# Fitting a minibinder to a teneurin TTR-like domain

How can a small protein cover a surface where greasy side chains, charges of both signs and polar backbone lie close together? That is the problem posed by this target, a teneurin TTR-like domain-containing protein from Strongyloidea, shown here as what may be a single domain. Every structure and outcome below is computed, with no laboratory measurement behind it.

Target sequence: MVSVIRGRVVWNGGASSESTSTVALPGVRVSDAANPLYGFTLTRLDGEFDLLVNGGRTVNLQFLRSPFQRIKRSVYVPPNEIVIVDPIRMARDELVLN

Starting binder: SELDFLFKFVDKILKDIKAGKYKNYDSILFEYNPSDELLKAIEKEVEKLKKEFQKEGLEMEVLIDQNGKKIVLFFAPKKKFQ

Co-folded model of the target and the binder:
Amino acid sequence: MVSVIRGRVVWNGGASSESTSTVALPGVRVSDAANPLYGFTLTRLDGEFDLLVNGGRTVNLQFLRSPFQRIKRSVYVPPNEIVIVDPIRMARDELVLN
Amino acid sequence: SELDFLFKFVDKILKDIKAGKYKNYDSILFEYNPSDELLKAIEKEVEKLKKEFQKEGLEMEVLIDQNGKKIVLFFAPKKKFQ
Repeated sequence: MVSVIRGRVVWNGGASSESTSTVALPGVRVSDAANPLYGFTLTRLDGEFDLLVNGGRTVNLQFLRSPFQRIKRSVYVPPNEIVIVDPIRMARDELVLN
Repeated sequence: SELDFLFKFVDKILKDIKAGKYKNYDSILFEYNPSDELLKAIEKEVEKLKKEFQKEGLEMEVLIDQNGKKIVLFFAPKKKFQ
């Protein structure tokens, strides 16, 4: 049964890890981690995405864009439903300051 | 039906594009593995959908991968590729 997972991917825009800044992150590959060749999309310029999936199960989402750290999220998706997830905040490596 | 859900989703995408909610984008891409029943229904209706997108200055493509087990829906502004 086809369903949609909808959300938005953001990052801090290069600010420190303690910042509350929210900047859209485009070009993030969003996929089902168990079946990466199925149900994939890319986030748009505003960071939003819509992923078509086979519903009636728990979907394990994967968010990929170098040089950001990979994010995984589990979402239960009812059949024939649009599920909106909380914004995904991606982080990249940062130097530890002394 | 499953087809009705898919067309409602596509129609919503069209409405969002008209409303400017997809600003500064080059394309919208979707990929999934449909049931055999859904795949048949999509093949029957795809030309209608393409015509609706063309009215809005968009191009829609439905790509059927090896053995008809995967389809890709994507949308792009037609004017960018004259």

The site combines hydrophobic strand residues (Val2, Val4, Leu52, Ile82), charged ones (Arg6, Arg44, Glu48, Asp50) and a loop bearing Tyr38 and Phe40. Each trial changes the 82-residue binder and is compared with the template, the best design so far.

## Trial 1: Lys12Ile

Lys12, in the binder's first helix, lies against the target's Arg6. What does isoleucine do there?

Result: The change is favored by the calculation and enters the template. Ile12 only grazes target Arg6 and Ile82, while binder Asp16 gains a salt bridge to Arg6. Relief of repulsion between positive charges is the likely reason.

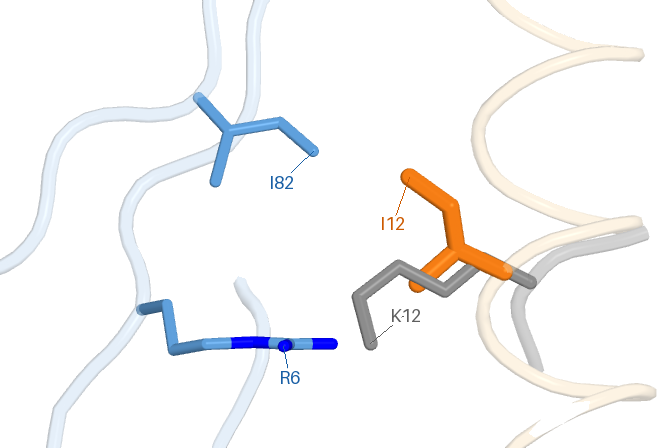
Lys12Ile near Arg6 and Ile82, with the old side chain gray, the new one orange and target residues blue. In every panel, a dashed line is a polar contact in that particular model; some don't hold up in repeat predictions, and the text doesn't count them.

## Trial 2: Glu2Asp/Ser27Met

Glu2 rests on target Met1 and Val2, hydrogen-bonding to both backbones; Ser27, in the first strand, has no lasting contact. How do aspartate and methionine fare?

Result: The pair is predicted to stabilize the complex and is kept. Asp2 trades the Met1 bond for one to target Asn80, Met27 makes no lasting contact, and binder Asp16 loses its salt bridge. Neither change can be credited alone.

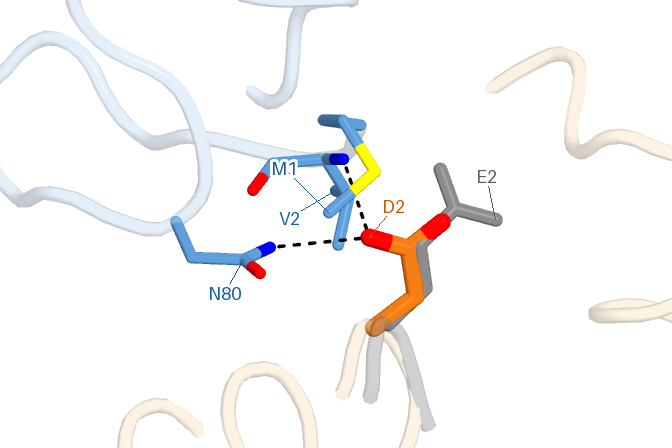
Glu2Asp beside target Met1, Val2 and Asn80.

## Trial 3: Ile13Pro/Phe30Trp/Tyr32Leu

Ile13 grazes target Arg6 and Asp50. In the loop after the first strand, Phe30 covers target Asp50 and Leu52, and Tyr32 touches Val2 and Leu52 through Asn54. What follows from replacing all three?

Result: The calculation strongly disfavors the set, finding no reliable binding arrangement, so the template stands. Proline may break the helix, though either loop change could also spoil the fit.

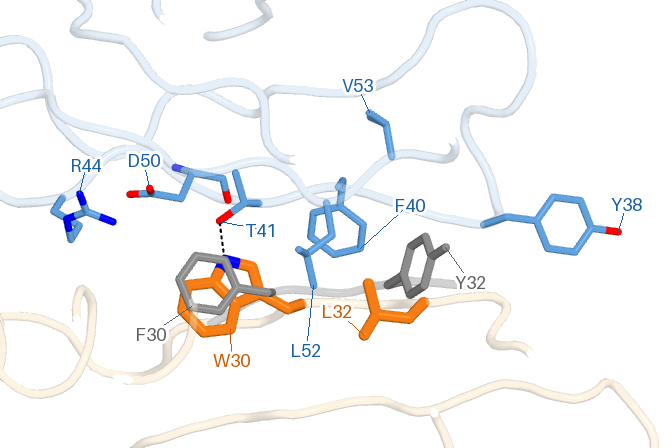
Tyr32Leu and Phe30Trp among target residues including Tyr38, Phe40, Asp50 and Leu52.

## Trial 4: Asp2Lys/Leu29Ile/Asn33Glu

Asp2 hydrogen-bonds to target Val2 and Asn80, Leu29 contacts Phe40 and Thr41, and Asn33 brushes Tyr38 and Asn54. What comes of a charge reversal, a β-branch and a new acid?

Result: They are predicted to destabilize the complex severely and are dropped. The model cannot place the binder with confidence, leaving no contacts to identify the cause.

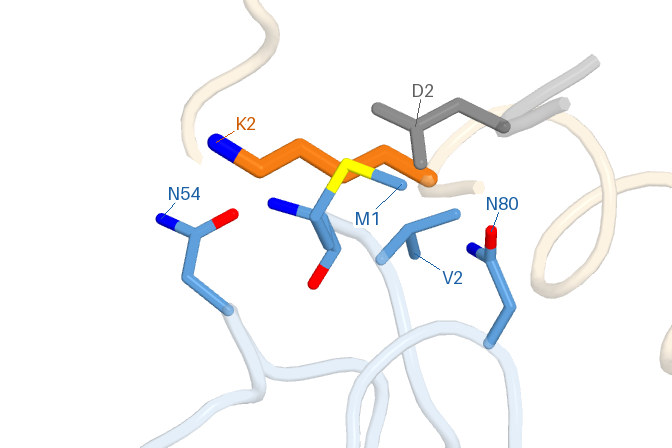
Asp2Lys, overlaid on the earlier pose, with target Met1, Val2, Asn54 and Asn80.

## Trial 5: Ile28Val

Ile28, in the first strand, leans on target Arg44. Does one methylene matter?

Result: The calculation is essentially indifferent, and the template keeps isoleucine. Valine makes the same contact, suggesting that the extra carbon contributes little.

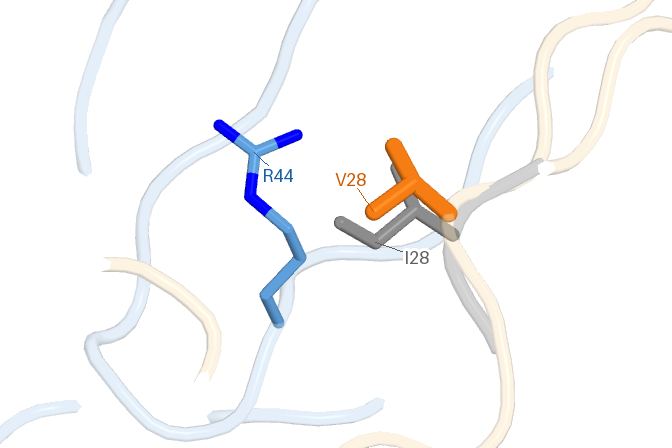
Ile28Val next to target Arg44.

## Trial 6: Asp16Glu/Leu29Ser/Asn33Gln

Asp16 hardly reaches target Arg6, and Asn33 only skims Tyr38 and Asn54. Leu29 lies on target Phe40 and bonds through its backbone to Thr41. What happens when two side chains lengthen and one shrinks?

Result: This combination is favored and becomes the template. Glu16 forms a salt bridge with target Arg6 and Gln33 settles on Tyr38, while Ser29 retains only a faint contact with Thr41. Added reach may outweigh the lost packing.

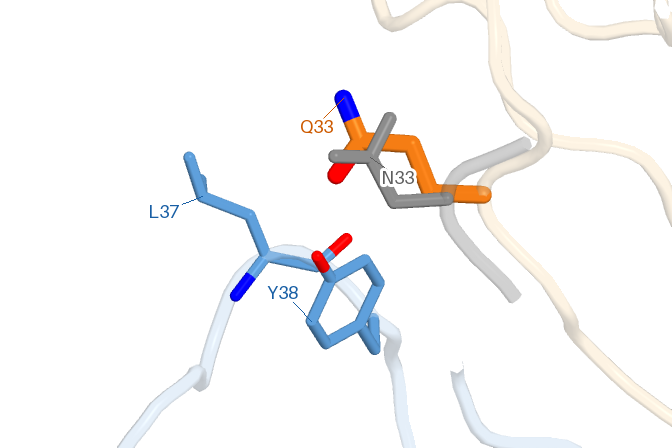
Asn33Gln with target Leu37 and Tyr38.

## Trial 7: Phe9Val/Ile13Lys/Tyr32Gln/Gln33Val

Phe9, in the first helix, spans target Val4, Asp50 and Leu52, and Ile13 grazes Arg6. Tyr32 contacts target Val2 and Leu52 through Asn54, and Gln33 rests on Tyr38. How does the site respond?

Result: A large destabilization is predicted, and the template is unchanged. Val9 reaches only target Val4 and Ile82, Gln32 only Leu52, and Val33 scarcely meets Tyr38. Lys13 pairs with target Asp50 but sits near Arg6 and Arg44. Thinner packing and repulsion may both contribute.

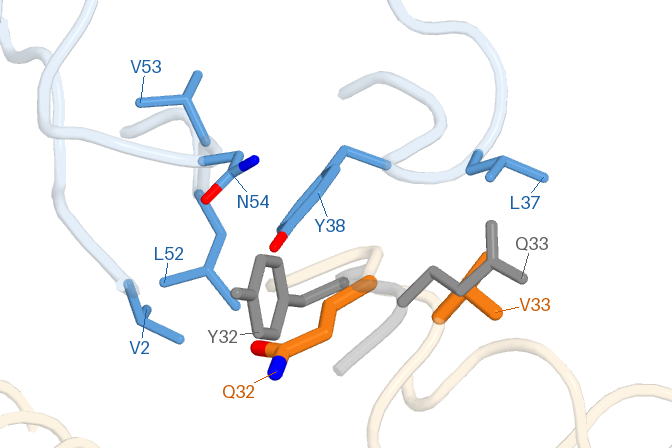
Tyr32Gln and Gln33Val near target Val2, Tyr38, Leu52 and Asn54.

## Trial 8: Leu3Ile/Asp26Ile/Glu31Ala

Leu3 and Asp26 have no persistent target contact, and the loop residue Glu31 brushes target Tyr38, Gly39, Phe40 and Leu52. What is the effect of making all three positions nonpolar residues of new shape?

Result: The calculation favors the trio, which carries forward. Ala31 packs against target Leu51 and forms a backbone hydrogen bond with Leu52. Ile26 grazes target Arg44, and Ile3 stays clear. A small residue at 31 plausibly lets the two backbones approach.

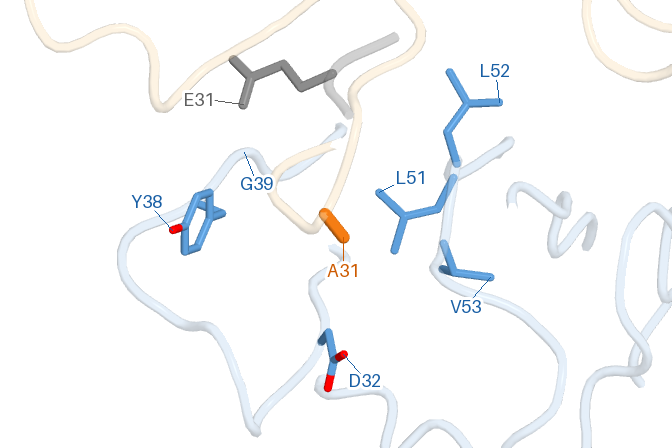
Glu31Ala, with the old binder overlaid on the new pose, near target Tyr38, Gly39, Leu51 and Leu52.

## Trial 9: Glu52Lys

The binder's Glu52, in the second helix, makes no sustained contact with the target. Does reversing its charge register?

Result: Lysine is predicted to stabilize the complex and is retained. It makes no sustained contact either, and binder Phe30 loses a backbone bond to target Gly39. The contacts do not explain the gain.

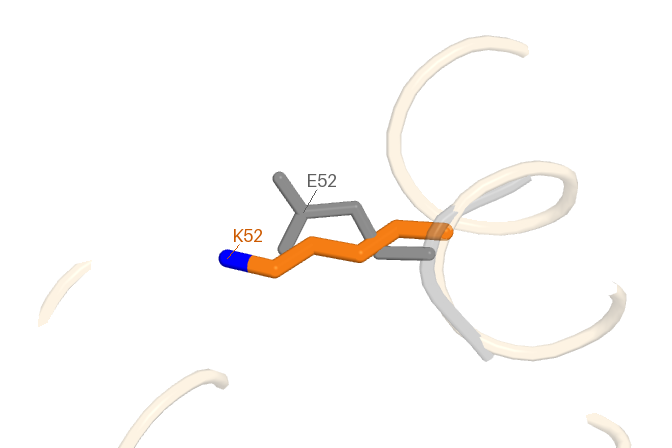
Glu52Lys, with no target residue close enough to draw.

## Trial 10: Gln54Glu/Leu73Met

Binder Gln54, in the second helix, is off the interface, while Leu73, in the third strand, touches target Leu52. How do glutamate and methionine compare?

Result: Predicted stability is about the same, so the template stays. Glu54 remains out of contact and Met73 only skims target Leu52, suggesting that this contact is secondary.

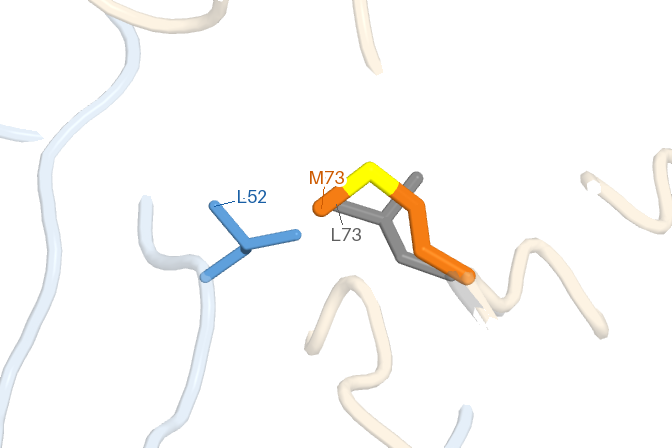
Leu73Met beside target Leu52.

## Trial 11: Asp2Met/Ile28Leu/Tyr32Leu

Asp2 hydrogen-bonds to target Val2 and Asn80. Ile28 now lies on target Asp50 and Leu52, and Tyr32 covers Val2 and Leu52 through Asn54. What do these aliphatic replacements do?

Result: They are disfavored by the calculation and set aside. Each keeps a single target partner: Met2 has Val2, Leu28 has Leu52 and Leu32 has Val53. Lost hydrogen bonds and reduced coverage probably share the cost.

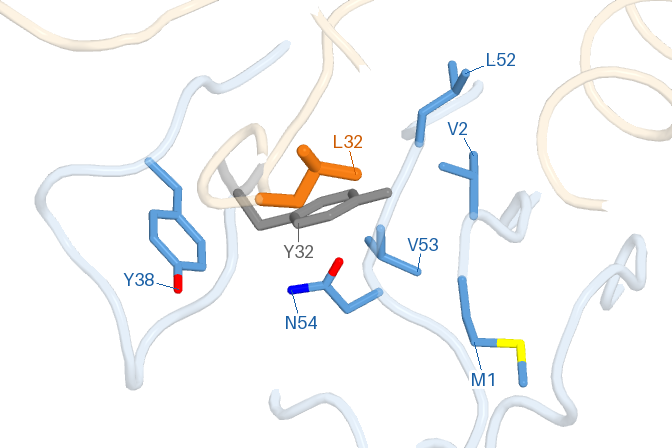
Tyr32Leu among target Val2, Tyr38, Leu52, Val53 and Asn54.

## Trial 12: Ala31Glu

Ala31 sits against target Leu51, its backbone bonded to Leu52. What happens when glutamate returns alone?

Result: The complex is predicted to be far less stable, and alanine stays. Glu31 bonds instead to the backbone of target Gly39 and Phe40, and binder Ile28 loses target Asp50 and Leu52. The long, charged side chain apparently displaces this segment, which supports a role for Ala31 in trial 8.

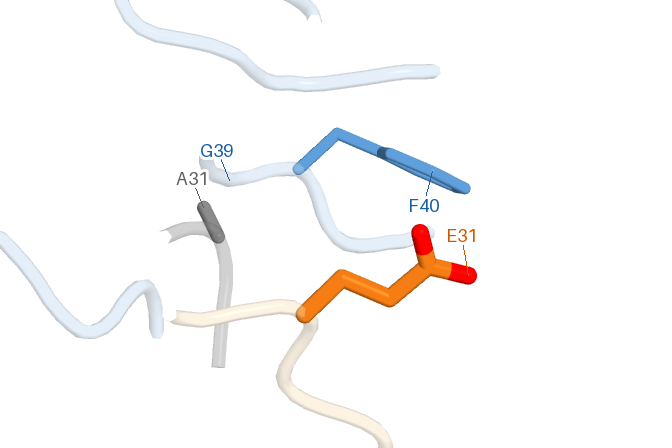
Ala31Glu, with the old binder overlaid on the new pose, beside target Gly39 and Phe40.

## Trial 13: Phe30Met

Phe30 lies against target Leu52. How does a flexible chain compare with the ring?

Result: The calculation finds little difference, and the template keeps phenylalanine. Met30 also covers target Leu52, so aromaticity seems unnecessary here.

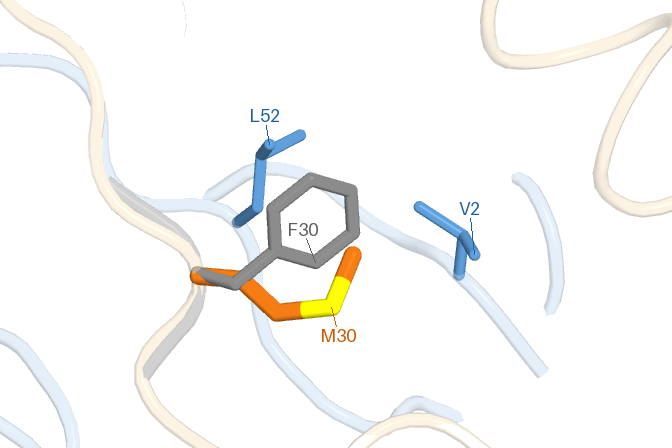
Phe30Met with target Val2 and Leu52.

## Trial 14: Ser1Asn/Phe5Met/Ser29Asp/Phe30Tyr

Ser1 grazes target Asn80, and Phe5, in the first helix, spans Val2 through Val4 and Asn80 through Ile82. Ser29 now hydrogen-bonds to target Phe40, Thr41 and Leu52, and Phe30 touches Leu52. What do these four changes bring?

Result: The set is heavily disfavored and is discarded. Met5 loses target Val2 and Ser3, Asp29 loses the bonds to Phe40 and Thr41, and Asn1 still grazes Asn80. Tyr30 gains a bond to target Asn54, but binder Tyr32 leaves target Leu52. Several losses could be responsible.

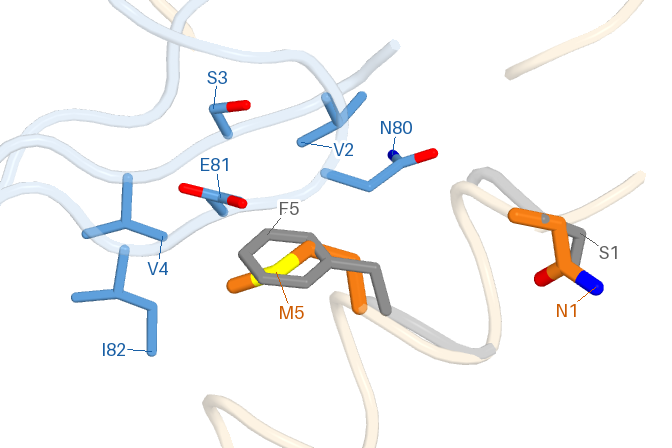
Phe5Met and Ser1Asn by target Val2, Ser3, Val4, Asn80, Glu81 and Ile82.

## Trial 15: Tyr22Arg/Leu38Arg

Tyr22, in a loop, rests on target Arg44, and binder Leu38, in the second helix, touches target Val2. How do two arginines fare?

Result: The prediction is a sharp destabilization, so neither is kept. Arg22 forms salt bridges with target Glu48 and Asp50 but lies near Arg6 and Arg44, while Arg38 loses contact. Repulsion and lost packing may outweigh the new pairings.

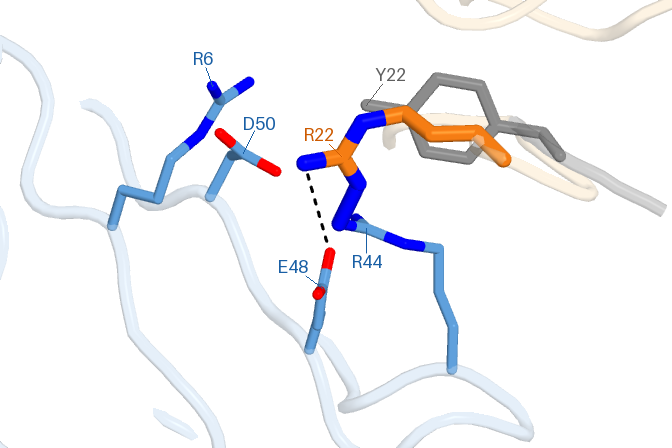
Tyr22Arg among target Arg6, Arg44, Glu48 and Asp50.

## Trial 16: Asp2Ser

Asp2 packs against target Met1 and Val2 and bonds to Asn80 and the Val2 backbone. What does serine do in its place?

Result: The change is about neutral in the calculation, and aspartate remains. Ser2 keeps only the bond to target Val2, so the charge and the Asn80 bond appear dispensable.

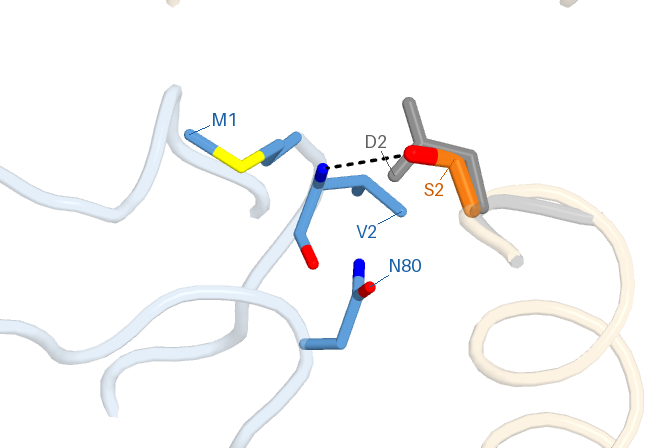
Asp2Ser beside target Met1, Val2 and Asn80.

## Trial 17: Phe9Ile/Ile26Asp

Phe9 covers target Val4, Asp50, Leu52 and Ile82, and Ile26 leans on Arg44. What follows from a branched residue at 9 and an acid at 26?

Result: The calculation strongly disfavors the pair, leaving the template intact. Ile9 reaches only target Val4 and Ile82, as valine did. Asp26 forms no salt bridge with target Arg44 and merely grazes Leu45, and binder Ile28 loses Asp50 and Leu52. Reduced packing at either changed position could explain this.

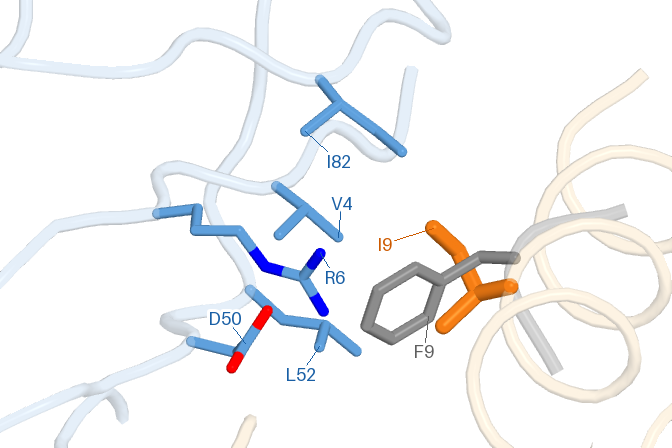
Phe9Ile near target Val4, Arg6, Asp50, Leu52 and Ile82.

## Trial 18: Asp4Glu/Phe7Ile/Asn24Glu/Ile28Val

Asp4 and Phe7, in the first helix, make no regular target contact. Asn24, in a loop, brushes target Leu45, and Ile28 lies on Asp50 and Leu52. What is their joint effect?

Result: These changes are predicted to stabilize the complex and join the template. Glu24 packs against target Arg44 and Leu45 and hydrogen-bonds to the Leu45 backbone. Val28 keeps isoleucine's partners, and Glu4 and Ile7 stay clear. Glu24 is a plausible contributor, though it is not tested alone.

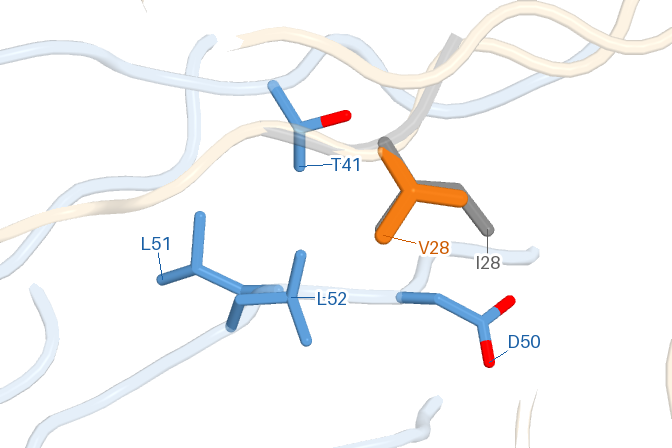
Ile28Val with target Thr41, Asp50, Leu51 and Leu52.

## Trial 19: Asp2Tyr/Met27Gln/Phe30Ile

Asp2 bonds to target Val2 and Asn80. Met27 now packs on target Thr41 and Leu42, with a backbone bond to Thr41, and Phe30 touches Val2 and Leu52. How do the replacements compare?

Result: The combination is disfavored and is not adopted. Tyr2 and Gln27 make only glancing contacts. Ile30 keeps target Leu52 and gains a backbone bond to Gly39 but loses Val2. Looser contact at all three positions is a likely cause.

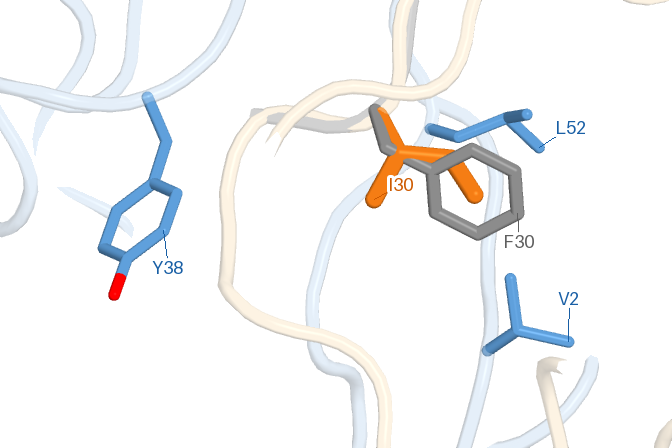
Phe30Ile near target Val2, Tyr38 and Leu52.

## What this target wants from a binder

The best design is the template from trial 18. It is strongly favored over the start, and its interface is predicted with confidence.

Final binder: SDIEFLIKFVDIILKEIKAGKYKEYIMVSFAYQPSDELLKAIEKEVEKLKKKFQKEGLEMEVLIDQNGKKIVLFFAPKKKFQ

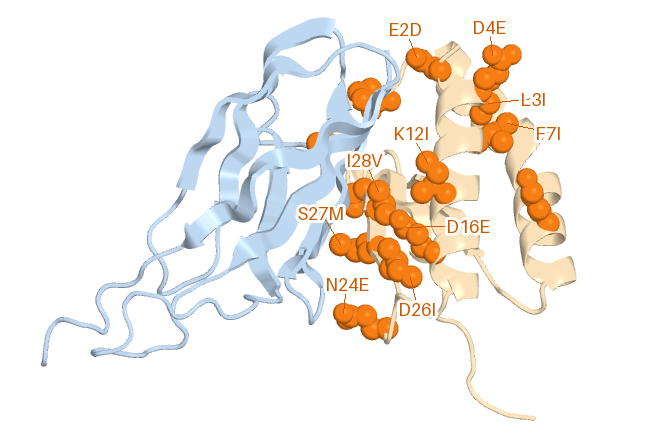
The final complex, with the target pale blue, the binder pale orange and side chains that differ from the start as orange spheres.

The predictions favor broad aromatic side chains at binder positions 5 and 9, over the target patch around Val4 and Ile82, and at 32, along target Leu52 through Asn54. Every variant replacing one is disfavored, though always alongside other changes.

Binder residues 27 to 31 run along target Phe40 through Leu42 and Asp50 through Leu52. The clearest preference is alanine over glutamate at 31, apparently to allow backbone pairing. Serine at 29 supplies hydrogen bonds, position 28 accepts isoleucine or valine, and position 30 accepts phenylalanine or methionine. Nearby, Gln33 reaches target Tyr38. At position 2, a short polar residue that bonds to the target's Val2 backbone appears sufficient.

Around target Arg6 and Arg44, the favored design uses neutral side chains at 12, 22 and 26 and glutamates at 16 and 24. The calculations argue against adding positive charge there, even when it finds a salt bridge, and against shrinking the aromatic contacts or crowding position 31.